# Designing a minibinder for a Nitrospinota PpiC domain-containing protein

The target is a PpiC domain-containing protein from Nitrospinota.

Target sequence: MAGATHQIQIRHILVEKKEVADLLIETITSIPTETGRVQMLMKLAAKYSICPESKEDGGNLGWLEVGWNKNDPRQPRGGFKSLDNTELNDFILDGVEKMTLMKGKVFGPFESYEGFHVGIICQEVKLDRIL

Starting binder: NKLSKKEKKRAYKFLNYLAKLLKSKGLGKVLYKIVEDILDVIKEDEEIFKIFRDEFKEFLKEIQ

This is the structural model for those sequences.
């Protein structure tokens, strides 16, 4: 019947130097509330991110699908949401699967071909919990 | 609600870390600017400032 859906919204800060990423992570981690951590990340993205697509939208990279089982032939074909940066996309999905990344917890620094990412899962939707 | 004892300790450690960076002789111009901008965000955002309220007041006195 209707398939289960698990989606997460990602925000990030992209910087060239690991030392900057480390300082940003320390700053965001110091904030004890999830709302505060997301707000700080959004403000720092606007100031320091070199990611032109997300800088002006508080680091927003959009939504990606979690729990897509590529080995399940009943899964819908095509049209799943993912990030253009496949290195970052794979890192995030692996972290969610292993429960080392979770909503509201800053992650990184993660080095990809673009530089160092400091990110957060700011929203999460699981439709099977609604049904 | 109220910060836990552990959360207050983490906030205090972070602010002390920033104070040490600002006083360091070897802090690069880029990192110094970022630390200043972080402090400005903390001062200007009401929700973030409330989190650090007491610890930030003590921190400001130390950097004078």
């Amino acid at each position: 019947m209707a398939g289960a859906t698990h989606q997460i919204q990602i925000r990030h800060i992209l910087v060239e130097k690991k030392e900057v990423a480390d300082l940003l992570i320390e700053t965001i981690t110091s904030i004890p509330t999830e709302t505060g951590r997301v707000q700080m990340l959004m403000k720092l993205a606007a100031k320091y991110s070199i990611c032109p697509e997300s800088k002006e939208d508080g680091g927003n990279l959009g939504w990606l699908e979690v729990g897509w089982n590529k080995n399940d032939p009943r899964q819908p074909r095509g049209g799943f949401k993912s990030l253009d940066n496949t290195e970052l996309n794979d890192f995030i999905l692996d972290g969610v699967e292993k429960m080392t990344l979770m909503k509201g917890k800053v992650f990184g620094p993660f080095e990809s071909y673009e530089g160092f990412h400091v990110g957060i899962i700011c929203q999460e939707v699981k439709l099977d919990r609604i049904l | 609600n109220k910060l836990s004892k552990k959360e207050k300790k983490r906030a205090y450690k972070f602010l002390n870390y920033l104070a040490k960076l600002l006083k360091s002789k070897g802090l690069g111009k880029v990192l110094y600017k970022i630390v200043e901008d972080i402090l400005d965000v903390i001062k200007e955002d009401e929700e973030i400032f409330k989190i650090f309220r007491d610890e930030f007041k003590e921190f400001l006195k130390e950097i004078q």

All structures here, and the effect of every change, come from computational prediction rather than measurement.

## The binder's three helices

Q: What does F52L do in binder helix 3? The starting design cannot be placed reliably on the target, so its contacts are unknown.

A: The candidate ranks lower and is dropped. Its placement is also uncertain, leaving no contacts to explain why.

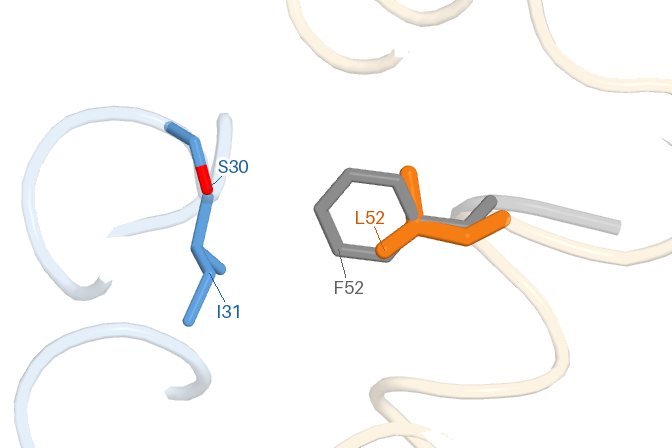
F52L near target S30 and I31, with the old side chain in gray, the new in orange and target residues in blue. Throughout, dashed lines are the polar contacts of just the one model drawn; the description keeps to bonds found in a majority of the models.

Q: What about F14I and Y17M, which replace aromatic rings with unknown partners in helix 1?

A: The pair is predicted to diminish binding and is discarded. No dependable complex emerges to suggest a cause.

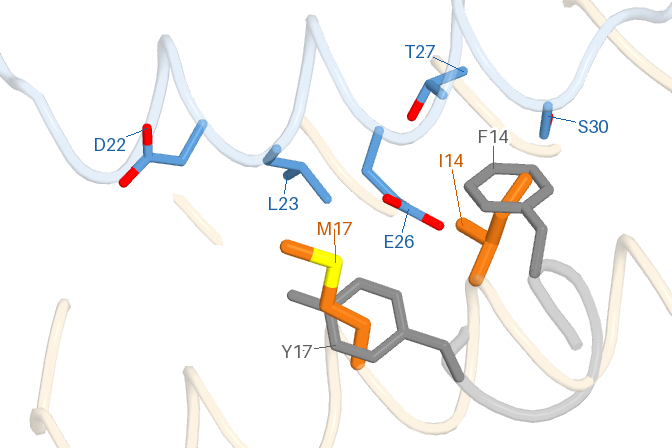
F14I and Y17M beside target D22, L23, E26, T27 and S30.

Q: How do I38F in helix 2 and D45H in the following loop fare, again with the original contacts unknown?

A: They rank lower, with placement still unresolved. The starting sequence remains the working design.

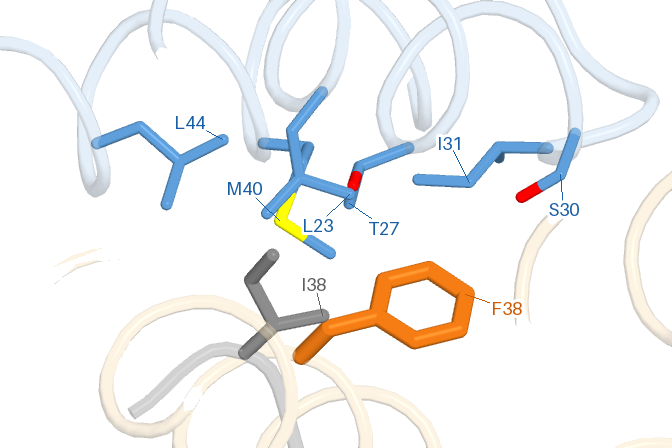
I38F among target L23, T27, M40 and L44.

Q: V41 in helix 2 likewise has no known partners. What happens with V41I?

A: This candidate ranks higher and becomes the working design. The binder now has a defined position, with I41 resting against target M40 and K43. The extra carbon probably improves the fit against methionine and the nonpolar stem of lysine.

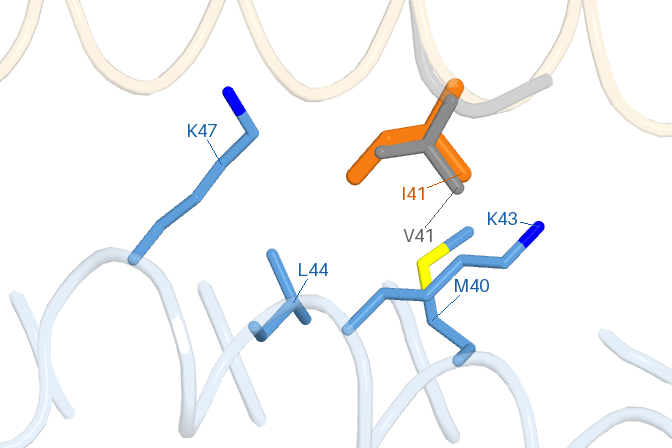
V41I with target M40, K43, L44 and K47.

## Around the target's helices

Q: Binder K33 in helix 2 grazes target Y48, and E47 in helix 3 grazes target T35. What follows from K33Q and E47Q?

A: The ranking is essentially unchanged, and neither is kept. Q33 still brushes target Y48, Q47 hydrogen-bonds to target Q39, and binder D37 gains a salt bridge with target K47. These polar bonds may do little more than replace bonds to water.

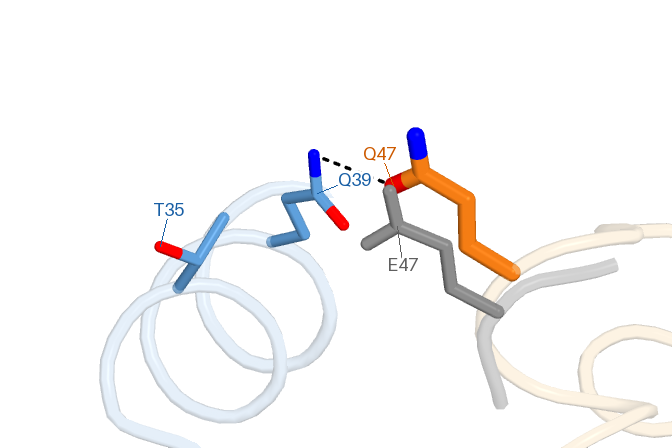
E47Q near target T35 and Q39.

Q: Binder Y17 lies against target E26, and V35 in helix 2 against target L23. What do Y17H and V35W do?

A: Predicted binding diminishes, so both are set aside. The binder no longer settles reliably. Tryptophan may crowd target L23, though its effect cannot be separated from the histidine's.

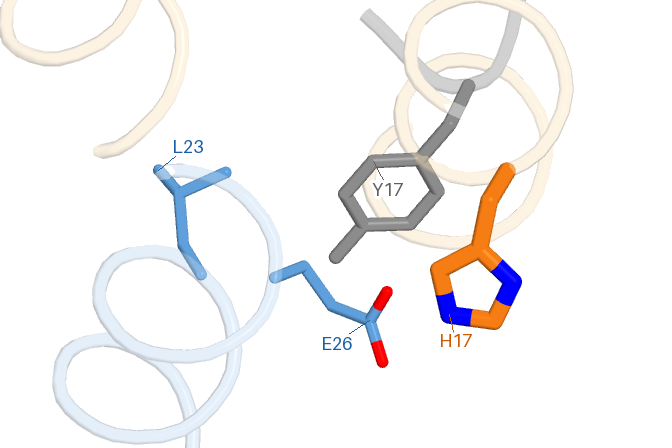
Y17H beside target L23 and E26.

Q: Binder F14 covers target E26, T27 and S30, while I48 in helix 3 meets target I31 and M40. How does F14V with I48Y compare?

A: It ranks far lower and is dropped, with no trustworthy placement. Valine may leave a gap, or tyrosine may be too bulky for its site.

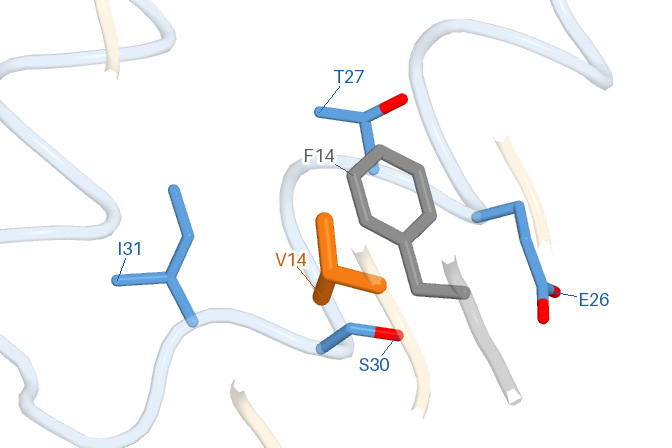
F14V with target E26, T27, S30 and I31.

Q: Binder A11 in helix 1 has no consistent partner, and L31 in helix 2 contacts target E19 and V20. What comes of A11I and L31M?

A: Together they are predicted to boost binding greatly, and both enter the working design. I11 skims target S30 and P32, while M31 keeps leucine's contacts and adds target L23. Methionine's flexible reach plausibly suits this patch, but either change could contribute.

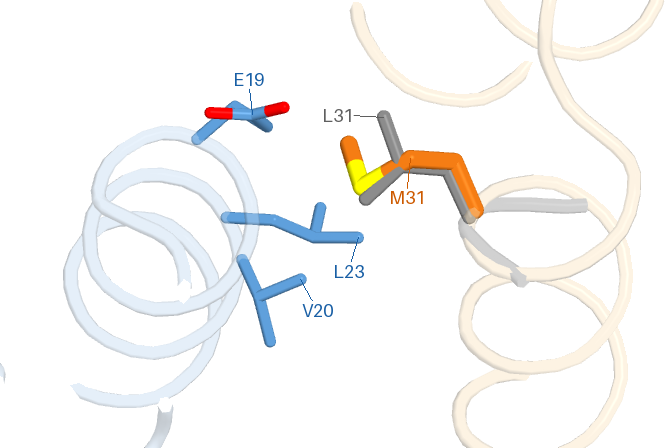
L31M beside target E19, V20 and L23.

Q: Binder L21 in helix 1 lightly touches target L23, and E47 now just reaches target Q39. What is the effect of L21F and E47Q?

A: The candidate ranks much lower and is rejected, although binder D37 again gains a salt bridge with target K47. Neither new residue holds a contact. Since E47Q appears earlier in a neutral pair, the bulkier F21 is the likelier cause.

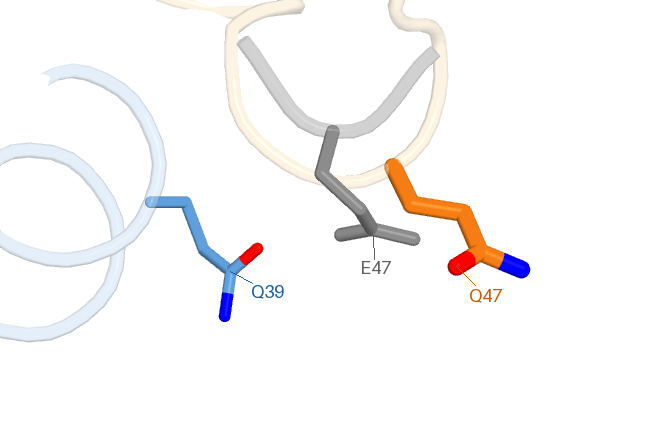
E47Q near target Q39.

## The target's P32 loop and K47 edge

Q: Binder Y12 in helix 1 makes no lasting contact, while I51 in helix 3 sits on target I31 and P32. What about Y12E and I51M?

A: The pair ranks higher and is carried forward. E12 has no regular partner either, and M51 contacts target P32. Binder F52 gains target S30, while binder D45 and I48 lose their packing on target K43 and M40, respectively. These mixed shifts do not explain the gain.

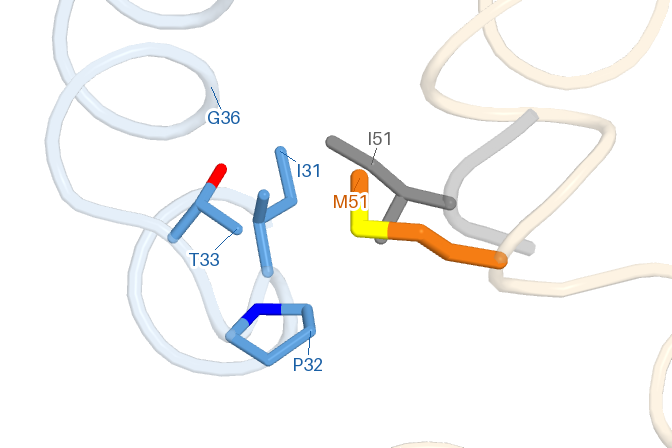
I51M with target I31, P32, T33 and G36.

Q: Binder D37 in helix 2 leans on target K47 and Y48, hydrogen-bonding to the latter. What does D37I do?

A: It is predicted to boost binding and joins the working design. I37 retains only target K47, but binder I41 adds target L44 and binder I48 regains target M40. Binder F52 loses target S30. A nonpolar residue here may seat its hydrophobic neighbours better, outweighing the lost hydrogen bond.

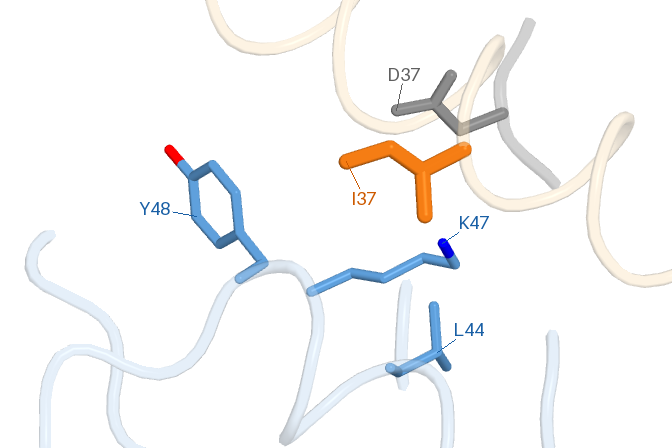
D37I beside target L44, K47 and Y48.

## The target's V20 and M40 patches

Q: Binder M31 spans target E19, V20 and L23, and binder F52 touches target I31. How do M31R and F52L fare?

A: They rank far lower and are discarded, with the complex now uncertain. Arginine's charge may suit target V20 and L23 poorly, but F52L alone also ranks lower in the starting design.

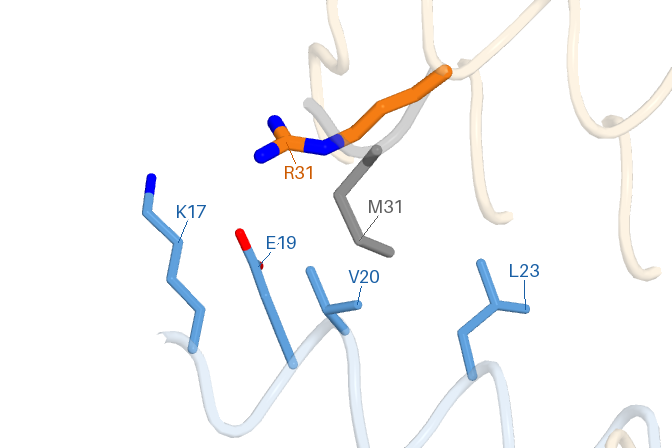
M31R overlaid on the working design's pose, near target K17, E19, V20 and L23.

Q: Binder V30 in helix 2 brushes target K17, V20 and Y48, while I41 nestles among target M40, K43, L44 and K47. What happens with V30Y and I41G?

A: Predicted binding diminishes sharply, and neither is kept. No reliable arrangement remains. Glycine removes the packing side chain and tends to destabilize helices, making it a likely cause, though Y30 may contribute.

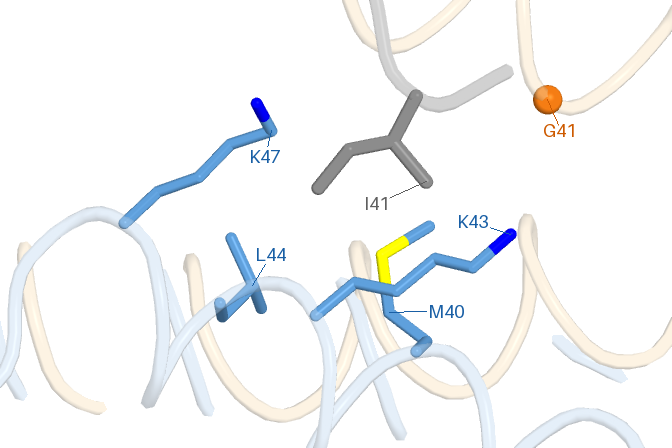
I41G overlaid on the working design's pose, with target M40, K43, L44 and K47.

Q: With binder M31 on target E19, V20 and L23, and binder I48 on target M40, what do M31I and I48L do?

A: This candidate ranks much lower and is dropped. The binder docks differently: its I31 meets target M40, and its L48 has no stable partner. Both changes preserve hydrophobicity, suggesting that shape matters at one or both sites.

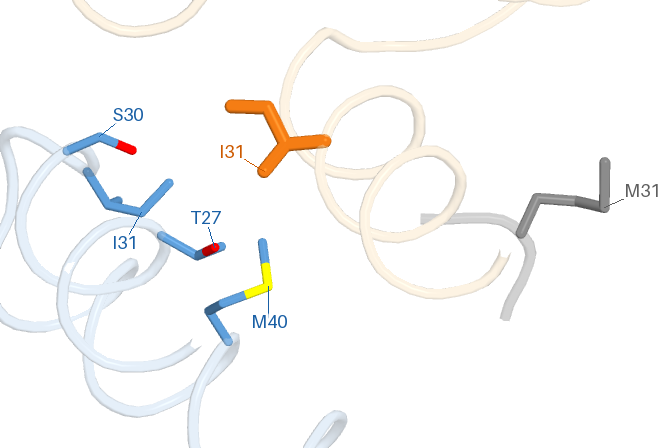
M31I near target T27, S30, I31 and M40, with the working design overlaid on the candidate's pose.

Q: What if M31K alters that same methionine on target E19, V20 and L23, while I37D replaces the isoleucine against target K47?

A: The pair ranks lower, so the working design stands. Binder K31 only grazes target E19, and D37 contacts target K47 and Y48, restoring the hydrogen bond to Y48. Lost nonpolar packing and the reversal of D37I probably both matter.

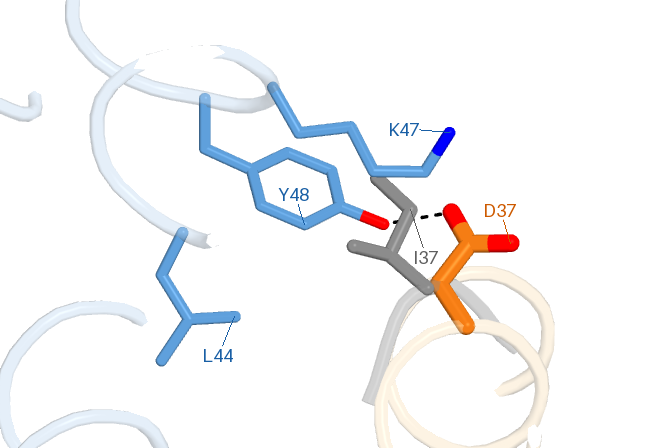
I37D beside target L44, K47 and Y48.

## The target helix from L23 to S30

Q: Binder L21 and V35 each make glancing contact with target L23. What results from L21F and V35H?

A: They are predicted to diminish binding greatly and are rejected. Placement becomes unreliable. Every candidate with a larger residue at either position ranks lower, hinting at limited room, though none isolates those changes.

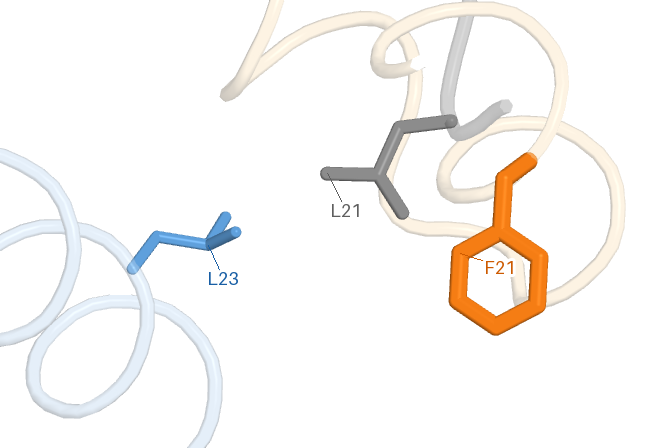
L21F near target L23.

Q: Binder F14 lies across target E26, T27 and S30. What does F14N do alone?

A: It ranks far lower and is not kept. The binder has no clear position, suggesting that small, polar asparagine cannot replace the ring's broad packing surface.

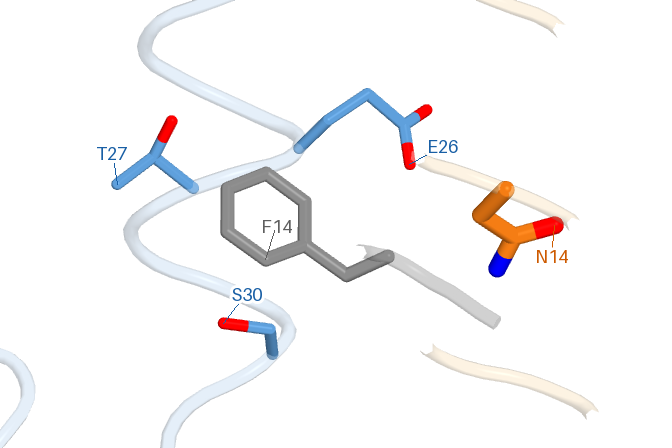
F14N overlaid on the working design's pose, with target E26, T27 and S30.

Q: Binder R10 in helix 1 rests on target S30. What if R10Y accompanies F14N at the neighbouring E26, T27 and S30 surface of the target?

A: The pair ranks far below the working design and is discarded. Placement is again uncertain, so a ring at binder position 10 apparently cannot stand in for F14.

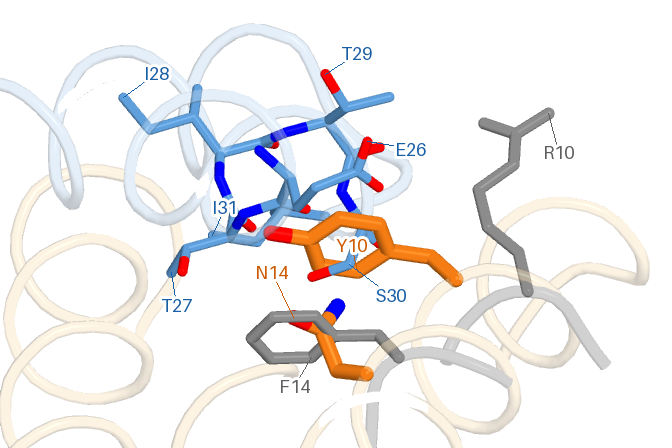
R10Y and F14N overlaid on the working design's pose, along target E26 through I31.

Q: Binder R10 contacts target S30, and L18 in helix 1 just reaches target L23. How do R10Y and L18K fare?

A: Predicted binding diminishes steeply, and both are dropped. Y10 holds no contact, while K18 lies against target E26 and forms a salt bridge with it. Binder L22 gains target L23, and binder L27 gains target K17 and E19. However, binder L3 and E7 lose target P32, and binder F14 loses target E26. The new contacts may come at the cost of seating the binder's N-terminal end.

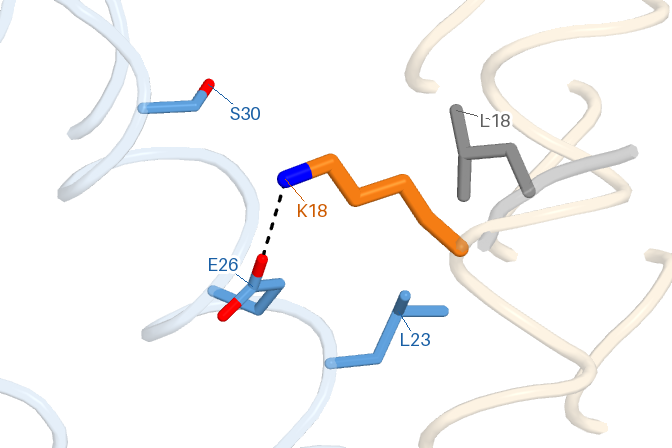
L18K beside target L23, E26 and S30.

## The whole interface

The best design carries A11I, Y12E, L31M, D37I, V41I and I51M. It ranks far higher than the start and has a confidently predicted interface.

Final binder: NKLSKKEKKRIEKFLNYLAKLLKSKGLGKVMYKIVEIILDIIKEDEEIFKMFRDEFKEFLKEIQ

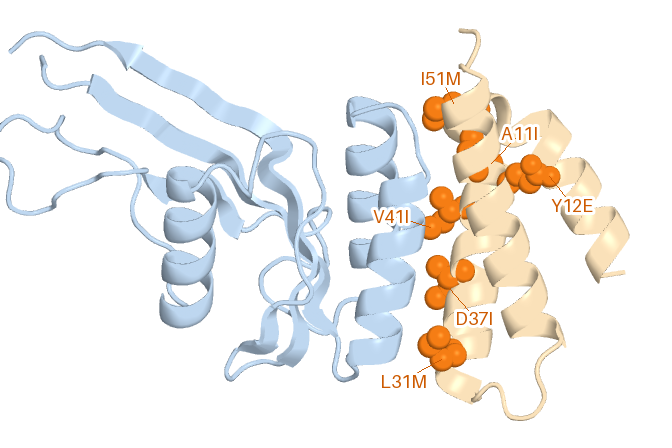
The final complex, with the target in pale blue, the binder in pale orange and side chains that differ from the start as orange spheres.

The predictions favor a nonpolar face on binder helix 2. Flexible M31 reaches target E19, V20 and L23. Isoleucines continue the face: I34 on target V20, L23 and Y48, I37 on target K47, I38 on target L23 and T27, and I41 on target M40, K43, L44 and K47.

On helix 1, they favor aromatic F14 across target E26, T27 and S30. Nearby, binder R10 meets target S30, and binder L3 and E7 meet target P32. Helix 3 supplies more hydrophobic side chains, with I48 on target M40, M51 on target I31, P32 and T33, and F52 on target I31. Acidic binder D45 adds a salt bridge to target K43.

The predictions argue against shrinking binder F14 or F52. Paired changes also caution against charge at binder position 31, glycine at 41, and bulky rings at 21, 35 and 48. Overall, they favor well-fitted nonpolar packing over added hydrogen bonds or salt bridges.